The target was a putative thioesterase from Beggiatoa, and the sequence shown may be only one domain of it. Thioesterases are enzymes that cut thioester bonds. The binder was an antibody Fv, with a heavy chain (HC) and a light chain (LC). Structures and outcomes alike were computed from modelled interfaces; nothing was measured at the bench.

Target sequence: MTETPKKLLYRYSFPIRWSDMDALGHVNNSRYFTFMEQARIEWLDSLGMKLEGEEGPVLVKAECNYLLPIVYPATITVDTYVGKTGRSSVPFIHEIYDSQQPTKIYAQGHVVMVWVNYHMGKSLPLPDLWRQHFDA

Starting binder: VH: EVQLQQSGAELARPGASVKLSCKASGYTFTSYLMQWVKQRPGQGLEWIGAINPYLGITRYIQNFKGKATLTADKSSSTAYMQLSSLASEDSAVYYCARDVLISDDDPEIYWGQGTSVTVSS VL: DIVMTQSPASLSMAIGEKVTIRCITSTDVRKYINWYQQKPGEPPKLLISETTKRAPGVPSRFSSSGYGTDFVFTIENMLSEDVADYYCLQDRKLPYTFGGGTKLEIK

Co-folded model of the target and the binder:
């Protein structure tokens, strides 16, 4: 995976729940994607933006590098970055780390979302409203 | 090589219906949007609508709602357009054209050769 | 739906002259205007996408500029082979819409 320039959009922290762990005694790998999704939603909420209407983002790729297990109790921070946007695509990078020990990095995520007409599944150019938050 | 082969010319009476076909080859039919465009003799191009062949979902411009019905047969890689309640203004050449569904690249549109529909009493 | 107003509807030009065609959109489409050429009996051919990007094999005498709602298409040094109908198309939002077209003829 090639590194790309990235811009920090939002930082969101929350305690994990005991129920996030699986029978192996640490947070289930699938929960990391939920953490990253929630972080993106919190960013949108901070802007007062709503995912409504005929067009919007859809997830087309998500991957996660699992570096350290997360064990309850823990408070984690998810940093959300945007990489270089395309005509329709928005790459997000997430870093998940311990809130009290920021050098304890649990995971890195890479997520690509594409702006589409929801009904047709056809990609369309990112609207100016969204693009203005990525360019700075 | 991407190819779109359209059905032959149609001669129809007012009030009848015709069903035009557009057979695709050289690519994965269900991975691309198929759109349809009308052109009356000596007139400009009109976008009619499009179909997502995987889902069977369609979108029409307002003027063609109720006039055109788009369908697709995945097994034969063929898109269809049915025109109903034909009138003289429906006499035109109709094109199918392939558009990509998900892309960051510049538009790459492949066109069929066109099908002539003539409505006469 | 986005309304596209293309002018002029027809244009007669001498060989070597500059052709100018305009396209006005009812809403902001940023740079997402395509220009098509259509010769008699043929399907449309894409010349320019995203206002300024020439398709492969399209000569440099074809160009276009604009942003938002007001766009201009230009042919420098018209040749006889440029006799055709020309259309703008917006692909910013579904449904796509064409301009009314411009018939280009030799004077």
């Amino acid at each position: 995976m090639t590194e790309t320039p990235k811009k920090l959009l939002y930082r969101y922290s929350f305690p994990i729940r005991w129920s996030d762990m699986d029978a192996l005694g640490h947070v289930n790998n699938s929960r990391y994607f939920t953490f990253m999704e929630q972080a993106r939603i919190e960013w949108l909420d901070s802007l007062g933006m709503k995912l409504e209407g005929e067009e919007g983002p859809v997830l087309v790729k998500a991957e996660c590098n699992y570096l350290l297990p997360i064990v309850y109790p823990a408070t984690i921070t998810v940093d959300t970055y945007v990489g270089k946007t395309g005509r329709s695509s928005v790459p997000f990078i997430h870093e998940i780390y311990d809130s009290q020990q920021p050098t304890k990095i649990y995971a890195q995520g890479h997520v690509v979302m594409v702006w589409v007409n929801y009904h047709m599944g056809k990609s369309l150019p990112l609207p100016d409203l969204w693009r203005q938050h990525f360019d700075a | 090589e991407v190819q779109l082969q359209q059905s032959g010319a149609e001669l129809a009476r007012p009030g009848a219906s015709v069903k035009l076909s557009c057979k695709a080859s050289g690519y994965t039919f269900t991975s691309y949007l198929m759109q349809w465009v009308k052109q009356r003799p000596g007139q400009g191009l009109e976008w009619i609508g499009a179909i997502n062949p995987y889902l069977g979902i369609t979108r029409y411009i307002q003027n063609f709602k109720g006039k055109a019905t788009l369908t697709a047969d995945k097994s034969s890689s063929t898109a269809y357009m049915q025109l109903s309640s034909l009138a003289s203004e429906d006499s035109a050449v109709y094109y199918c054209a392939r558009d990509v569904l998900i892309s960051d690249d510049d538009p790459e549109i492949y066109w069929g050769q066109g099908t002539s529909v003539t409505v006469s009493s | 739906d986005i309304v596209m107003t293309q002018s002029p509807a027809s244009l007669s030009m001498a060989i070597g002259e500059k052709v100018t065609i305009r396209c006005i959109t009812s809403t902001d489409v940023r740079k997402y205007i395509n220009w098509y050429q259509q010769k008699p009996g043929e399907p449309p051919k894409l010349l320019i996408s995203e206002t300024t990007k020439r398709a492969p094999g399209v000569p440099s005498r074809f160009s276009s500029s604009g942003y938002g709602t007001d766009f201009v298409f230009t042919i420098e040094n018209m040749l006889s082979e440029d006799v055709a109908d020309y259309y703008c198309l917006q692909d910013r939002k579904l449904p796509y819409t064409f301009g009314g077209g411009t018939k280009l003829e030799i004077k």

Residues were numbered sequentially along each chain shown. The site combined strand residues (Glu55, Ser89, Val114 to Asn117, Gly121 to Ser123), loops (Glu54, Gly86 to Ser88, His119, Met120, Leu124 to Pro127) and two helical residues, Asp128 and Arg131. It was a mixed surface: basic at Arg87 and Lys122, acidic at Glu54, Glu55 and Asp128, greasier around Val114 and Met120. In the starting model, HC covered the strands and the His119 to Met120 loop, while LC reached Arg87, Glu55 and Asp128 largely through charged side chains. Each design below was compared with the best one so far, called the reference.

## Design 1: HC Asp104Ser

With HC Asp104Ser introduced, the predicted affinity of the binder for the target fell sharply, and the reference stayed as it was. Asp104 sat in CDR-H3. Its side chain hydrogen-bonded to Ser89 and to the backbone of target Arg87, Ser88 and Ser89, and it packed against Gly86. The serine variant gave no reliable modelled placement, so its new contacts could not be read. Serine is shorter and uncharged, and probably could not replace that network.

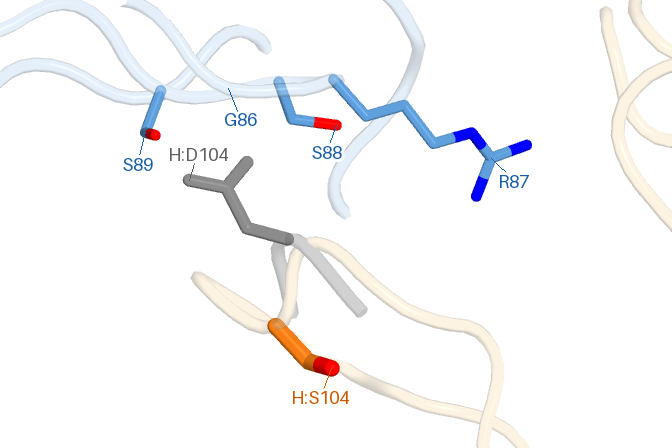
Close-up of HC Asp104Ser near target Gly86, Arg87, Ser88 and Ser89, with the old side chain gray, the new one orange and the target's residues blue. Here and below, any dashes link polar atoms that lie close in one sampled model; a bond that most other predictions lack is treated as absent in the text.

## Design 2: HC Asn52Ile, Leu101Thr and Ile102Leu

HC Asn52Ile, Leu101Thr and Ile102Leu, placed together in the reference, were predicted to shift binding strongly and unfavorably, so none was kept. In the reference, the Asn52 side chain hydrogen-bonded to the backbone of target Met120, the Leu101 backbone bonded to Ser123, and Ile102 packed on Val114 and Ser123. The model could not place the variant dependably. Isoleucine cannot make asparagine's side-chain hydrogen bond, which may have contributed, but the three mutations were not separated.

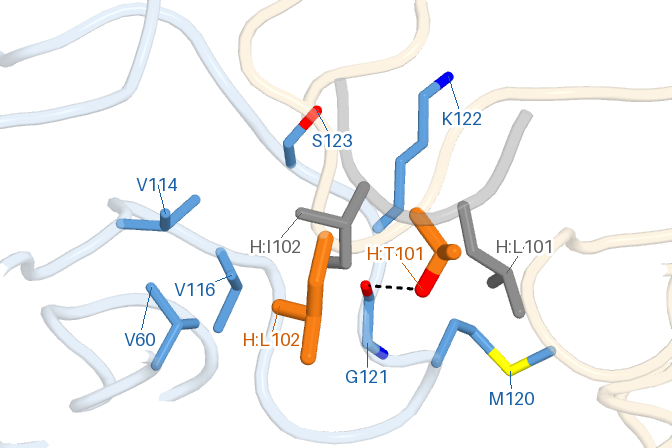
Close-up of HC Leu101Thr and Ile102Leu, with target residues including Val114, Lys122 and Ser123.

## Design 3: HC Ile102Met

When HC Ile102Met was introduced into the reference, predicted binding to the target held steady, and the mutation was not carried forward. Methionine kept the contacts with target Val114 and Ser123 and added Val116. Elsewhere, LC Arg92 lost its packing on Pro125, and LC Leu94 lost Asn117 and Lys122. The gain and the losses may have offset each other. Both side chains are hydrophobic, so the character of the contact was preserved.

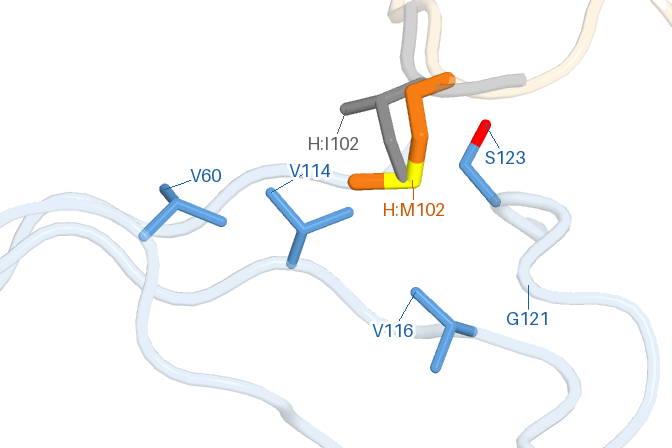
Close-up of HC Ile102Met, with target residues including Val114, Val116 and Ser123.

## Design 4: HC Ile57Val and Ile109Leu

For the variant HC Ile57Val with Ile109Leu, target affinity versus the reference was predicted to be higher, and this pair became the new reference. Position 57, in CDR-H2, had packed on target His119; as valine it touched both His119 and Met120. Position 109, in CDR-H3, had no steady target contact before or after. The smaller valine may have let the loop settle more closely, but the two mutations came together and the credit cannot be divided.

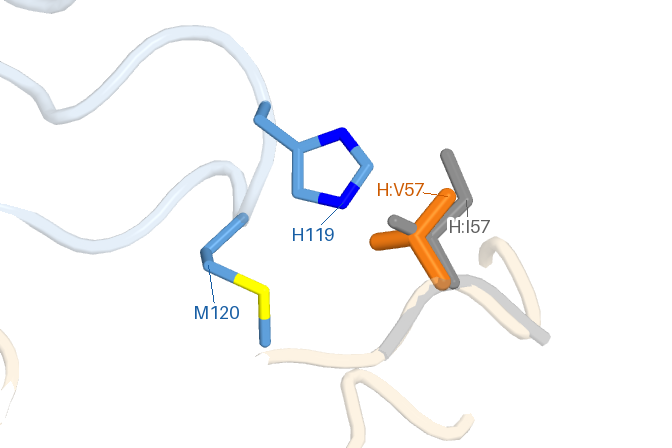
Close-up of HC Ile57Val beside target His119 and Met120.

## Design 5: HC Leu101Asp

With HC Leu101Asp introduced, the computed affinity of the binder for the target fell by a large margin, and the reference was retained. Leu101 packed on target Gly121 and Lys122, while its backbone hydrogen-bonded to Ser123. An acidic residue near a lysine might look attractive on paper, yet the variant yielded no trustworthy placement. The likely lesson is that aspartate gave up leucine's hydrophobic packing without a dependable replacement.

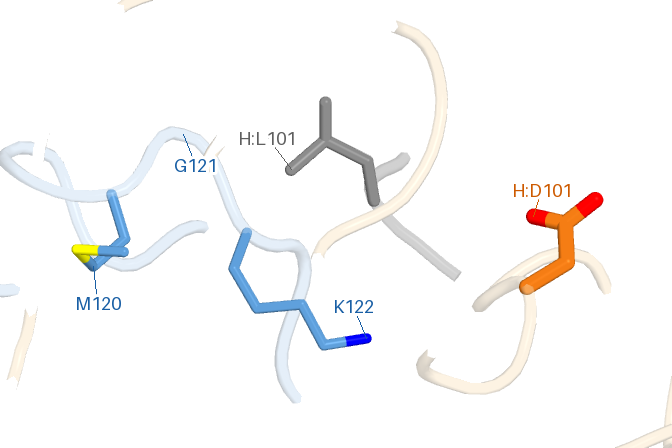
Close-up of HC Leu101Asp, laid onto the earlier design's pose, near target Met120, Gly121 and Lys122.

## Design 6: HC Leu33Thr, HC Thr58Val and LC Arg92His

HC Leu33Thr, HC Thr58Val and LC Arg92His, when placed in the reference, were predicted to shift binding unfavorably, and all three were dropped. Leu33 had packed on target Lys122, the Thr58 backbone had bonded to His119, and LC Arg92 had paired with Glu55 while also contacting Pro125. All these contacts disappeared. The modelled pose moved too, and LC Glu50 lost its salt bridge with Arg87. Losing so many anchors plausibly explains the decline, but not which mutation mattered most.

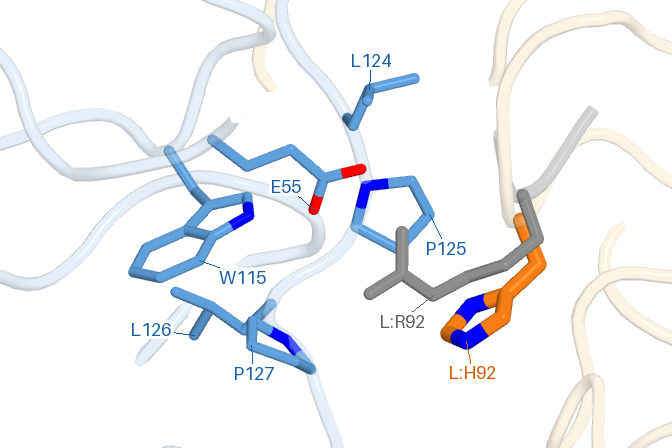
Close-up of LC Arg92His, with target residues including Glu55, Leu124 and Pro125.

## Design 7: HC Ile51Tyr

When HC Ile51Tyr was introduced into the reference, predicted binding to the target held steady, and isoleucine was kept. Position 51, in CDR-H2, only grazed target Met120, and the tyrosine did no more. A larger aromatic side chain brought no new steady contact, which fits the flat result: this position appears to lie at the margin of the interface.

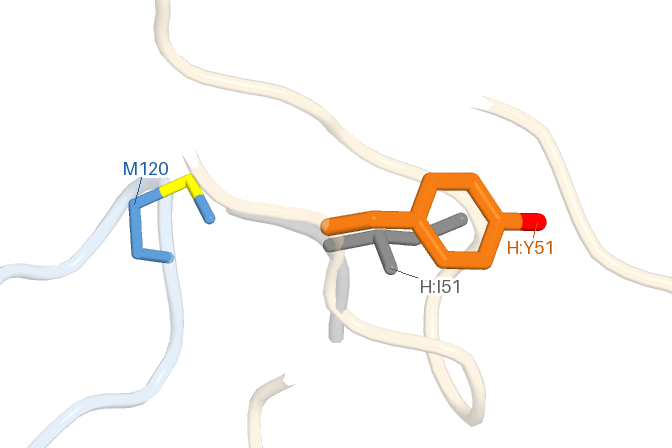
Close-up of HC Ile51Tyr beside target Met120.

## Design 8: HC Val57Thr, HC Asp104Pro and LC Tyr32Val

For the variant HC Val57Thr, HC Asp104Pro and LC Tyr32Val, target affinity versus the reference was predicted to be lower, and the reference did not change. Thr57 gained a side-chain hydrogen bond to the backbone of target His119 but lost Met120. Pro104 kept only glancing contact with Arg87, Ser88 and Ser89, where aspartate had made several hydrogen bonds. LC Val32 still packed on Pro125 but no longer on Arg87. Proline's side chain cannot hydrogen-bond, a probable contributor, though the mutations were not tested apart.

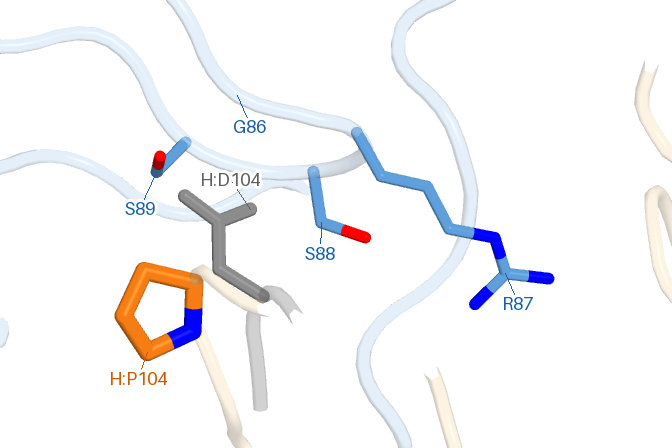
Close-up of HC Asp104Pro near target Gly86, Arg87, Ser88 and Ser89.

## Design 9: HC Val57Ala, HC Leu101Trp and LC Asp91Glu

With HC Val57Ala, HC Leu101Trp and LC Asp91Glu introduced, the predicted affinity of the binder for the target fell, and none was carried forward. Ala57 still packed on target His119 and Met120, and LC Glu91 preserved the salt bridge with Arg87. Trp101 kept a backbone bond with Ser123 but lost the packing on Gly121 and Lys122. HC Pro107 also lost its contact with Arg87. Tryptophan may simply have been too bulky here, though the combination leaves this open.

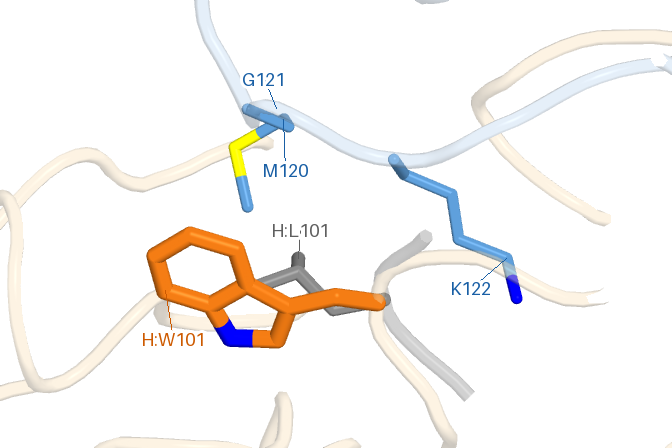
Close-up of HC Leu101Trp near target Met120, Gly121 and Lys122.

## Design 10: HC Thr58Ser and Ile102Asn

HC Thr58Ser and Ile102Asn, when placed in the reference, were predicted to shift binding unfavorably, so both were set aside. Ser58 kept the backbone hydrogen bond to target His119. Ile102 had packed on Ser123, but Asn102 made only a faint contact there. HC Leu33 gained Met120, while HC Pro107 lost Arg87. Asparagine is polar, and so perhaps a poor substitute for a hydrophobic residue near the valines, but neither mutation was tested alone.

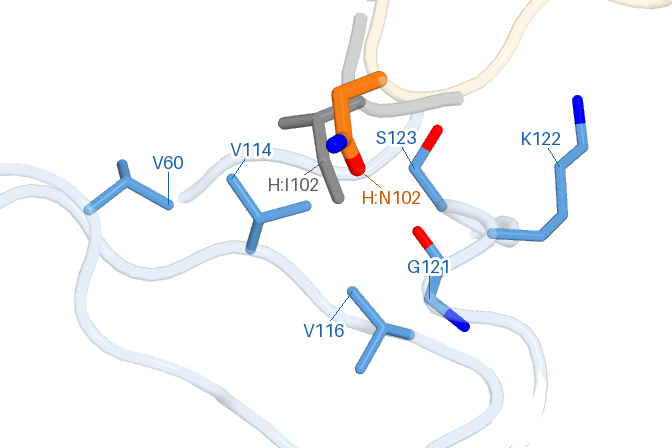
Close-up of HC Ile102Asn, with target residues including Val114, Val116 and Ser123.

## Design 11: HC Asp104Asn and LC Tyr96Arg

When HC Asp104Asn and LC Tyr96Arg were introduced into the reference, predicted binding to the target declined, and the reference stood. Asn104 retained a hydrogen bond to target Ser89 but lost those to the backbone of Arg87, Ser88 and Ser89. LC Arg96 brought a positive charge close to Arg87 and Lys122, a likely source of repulsion. The LC Asp91 backbone gained a bond to Arg87, which evidently did not compensate. The two mutations cannot be weighed separately.

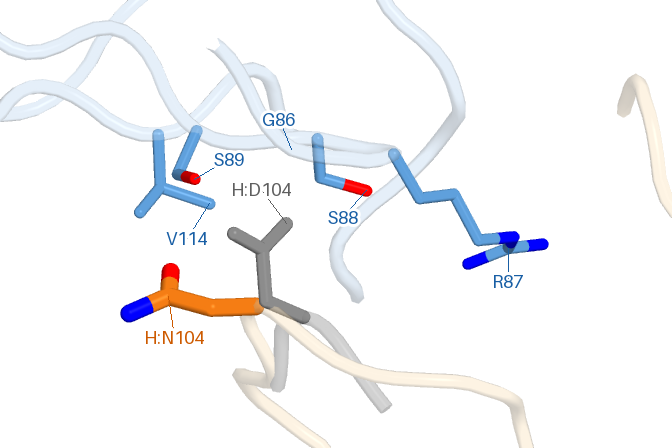
Close-up of HC Asp104Asn, with target residues including Arg87, Ser88 and Ser89.

## Design 12: HC Thr58Ala and LC Arg92Met

For the variant HC Thr58Ala with LC Arg92Met, target affinity versus the reference was predicted to be similar, and neither mutation was adopted. Ala58 lost the backbone bond to target His119, and Met92 lost the salt bridge with Glu55 and the firm contact with Pro125. However, neighboring LC Lys93 formed its own salt bridge with Glu55. That substitute positive charge may have softened the loss.

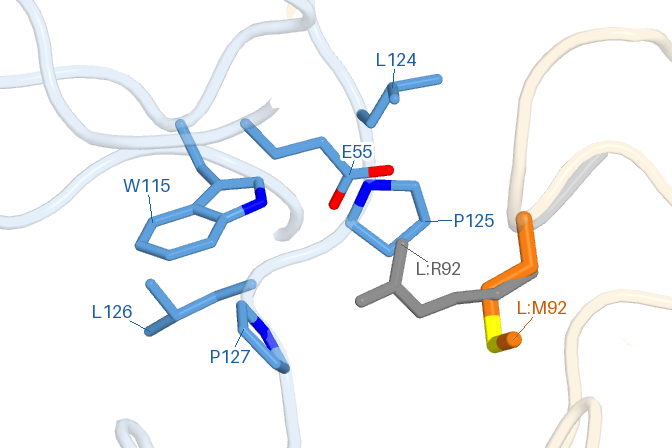
Close-up of LC Arg92Met, with target residues including Glu55, Leu124 and Pro125.

## Design 13: HC Asp99Glu

With HC Asp99Glu introduced, the predicted affinity of the binder for the target rose, and Glu99 entered the reference. Asp99, in CDR-H3, had formed a salt bridge with target Lys122. Glutamate kept that bridge and also packed against the lysine, while Ile102 lost its contact with Ser123. The longer side chain, with its charge unchanged, probably covered Lys122 better. Here a single mutation was tested, so the gain belongs to it.

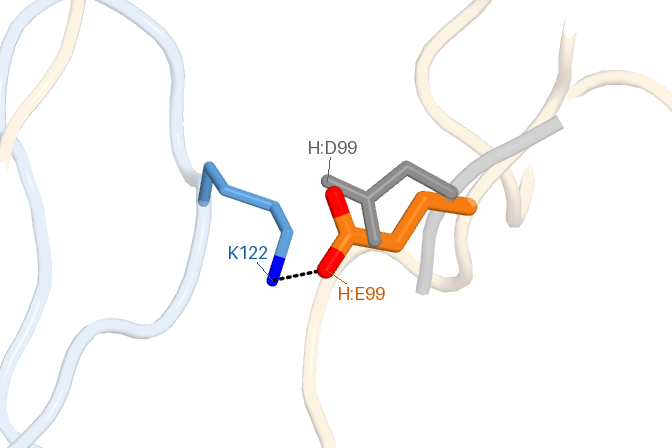
Close-up of HC Asp99Glu beside target Lys122.

## Design 14: HC Ser31Asp, Val100Leu and Asp106Pro

HC Ser31Asp, Val100Leu and Asp106Pro, when placed in the reference, were predicted to shift binding favorably, and all three were carried forward. Position 31 had no steady target contact before or after. Leu100 kept the backbone hydrogen bond to target Lys122, and Pro106 came only lightly against Arg87. LC Arg30 lost a bond to the backbone of Leu126. These contacts do not explain the improvement, and the credit remains shared.

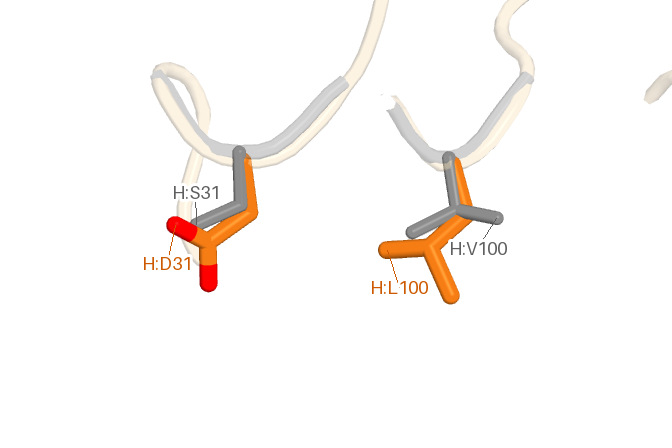
Close-up of HC Ser31Asp and Val100Leu, with no target residue close enough to be drawn.

## The best design

The last design was the overall best, predicted to bind far better than the starting binder. It carried HC Ser31Asp, Ile57Val, Asp99Glu, Val100Leu, Asp106Pro and Ile109Leu. Its modelled interface deserved only moderate confidence.

Final binder: VH: EVQLQQSGAELARPGASVKLSCKASGYTFTDYLMQWVKQRPGQGLEWIGAINPYLGVTRYIQNFKGKATLTADKSSSTAYMQLSSLASEDSAVYYCARELLISDDPPELYWGQGTSVTVSS VL: DIVMTQSPASLSMAIGEKVTIRCITSTDVRKYINWYQQKPGEPPKLLISETTKRAPGVPSRFSSSGYGTDFVFTIENMLSEDVADYYCLQDRKLPYTFGGGTKLEIK

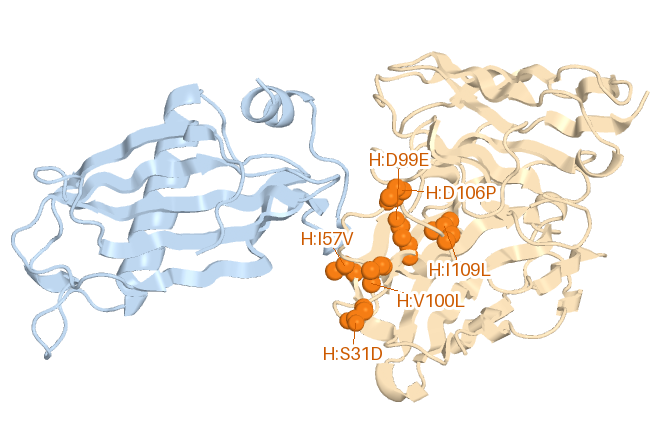
The whole final complex, with the target pale blue, the binder pale orange and the side chains that differ from the start shown as orange spheres.

## What this target wants from a binder

The predictions favored an acidic residue at HC 99 to hold target Lys122, with glutamate better than aspartate. They favored aspartate at HC 104, facing Arg87 to Ser89: serine alone was far worse, and asparagine and proline appeared only in weaker combinations. At HC 101, leucine was favored; aspartate alone was strongly disfavored, and threonine and tryptophan fared poorly in company. HC 102 seemed to want a hydrophobic side chain: methionine matched isoleucine, while asparagine and leucine were tried only in losing combinations. At HC 57, small valine arrived with a gain, though not alone.

On LC, the modelled salt bridges paired Arg30 with Asp128, Glu50 and Asp91 with Arg87, and Arg92 with Glu55. They suggest matching charge to charge, although none was isolated by a single mutation. What the predictions advise against is trading away the side chain at HC 104 or the leucine at HC 101, and, more tentatively, placing a positive charge at LC 96 near Arg87 and Lys122.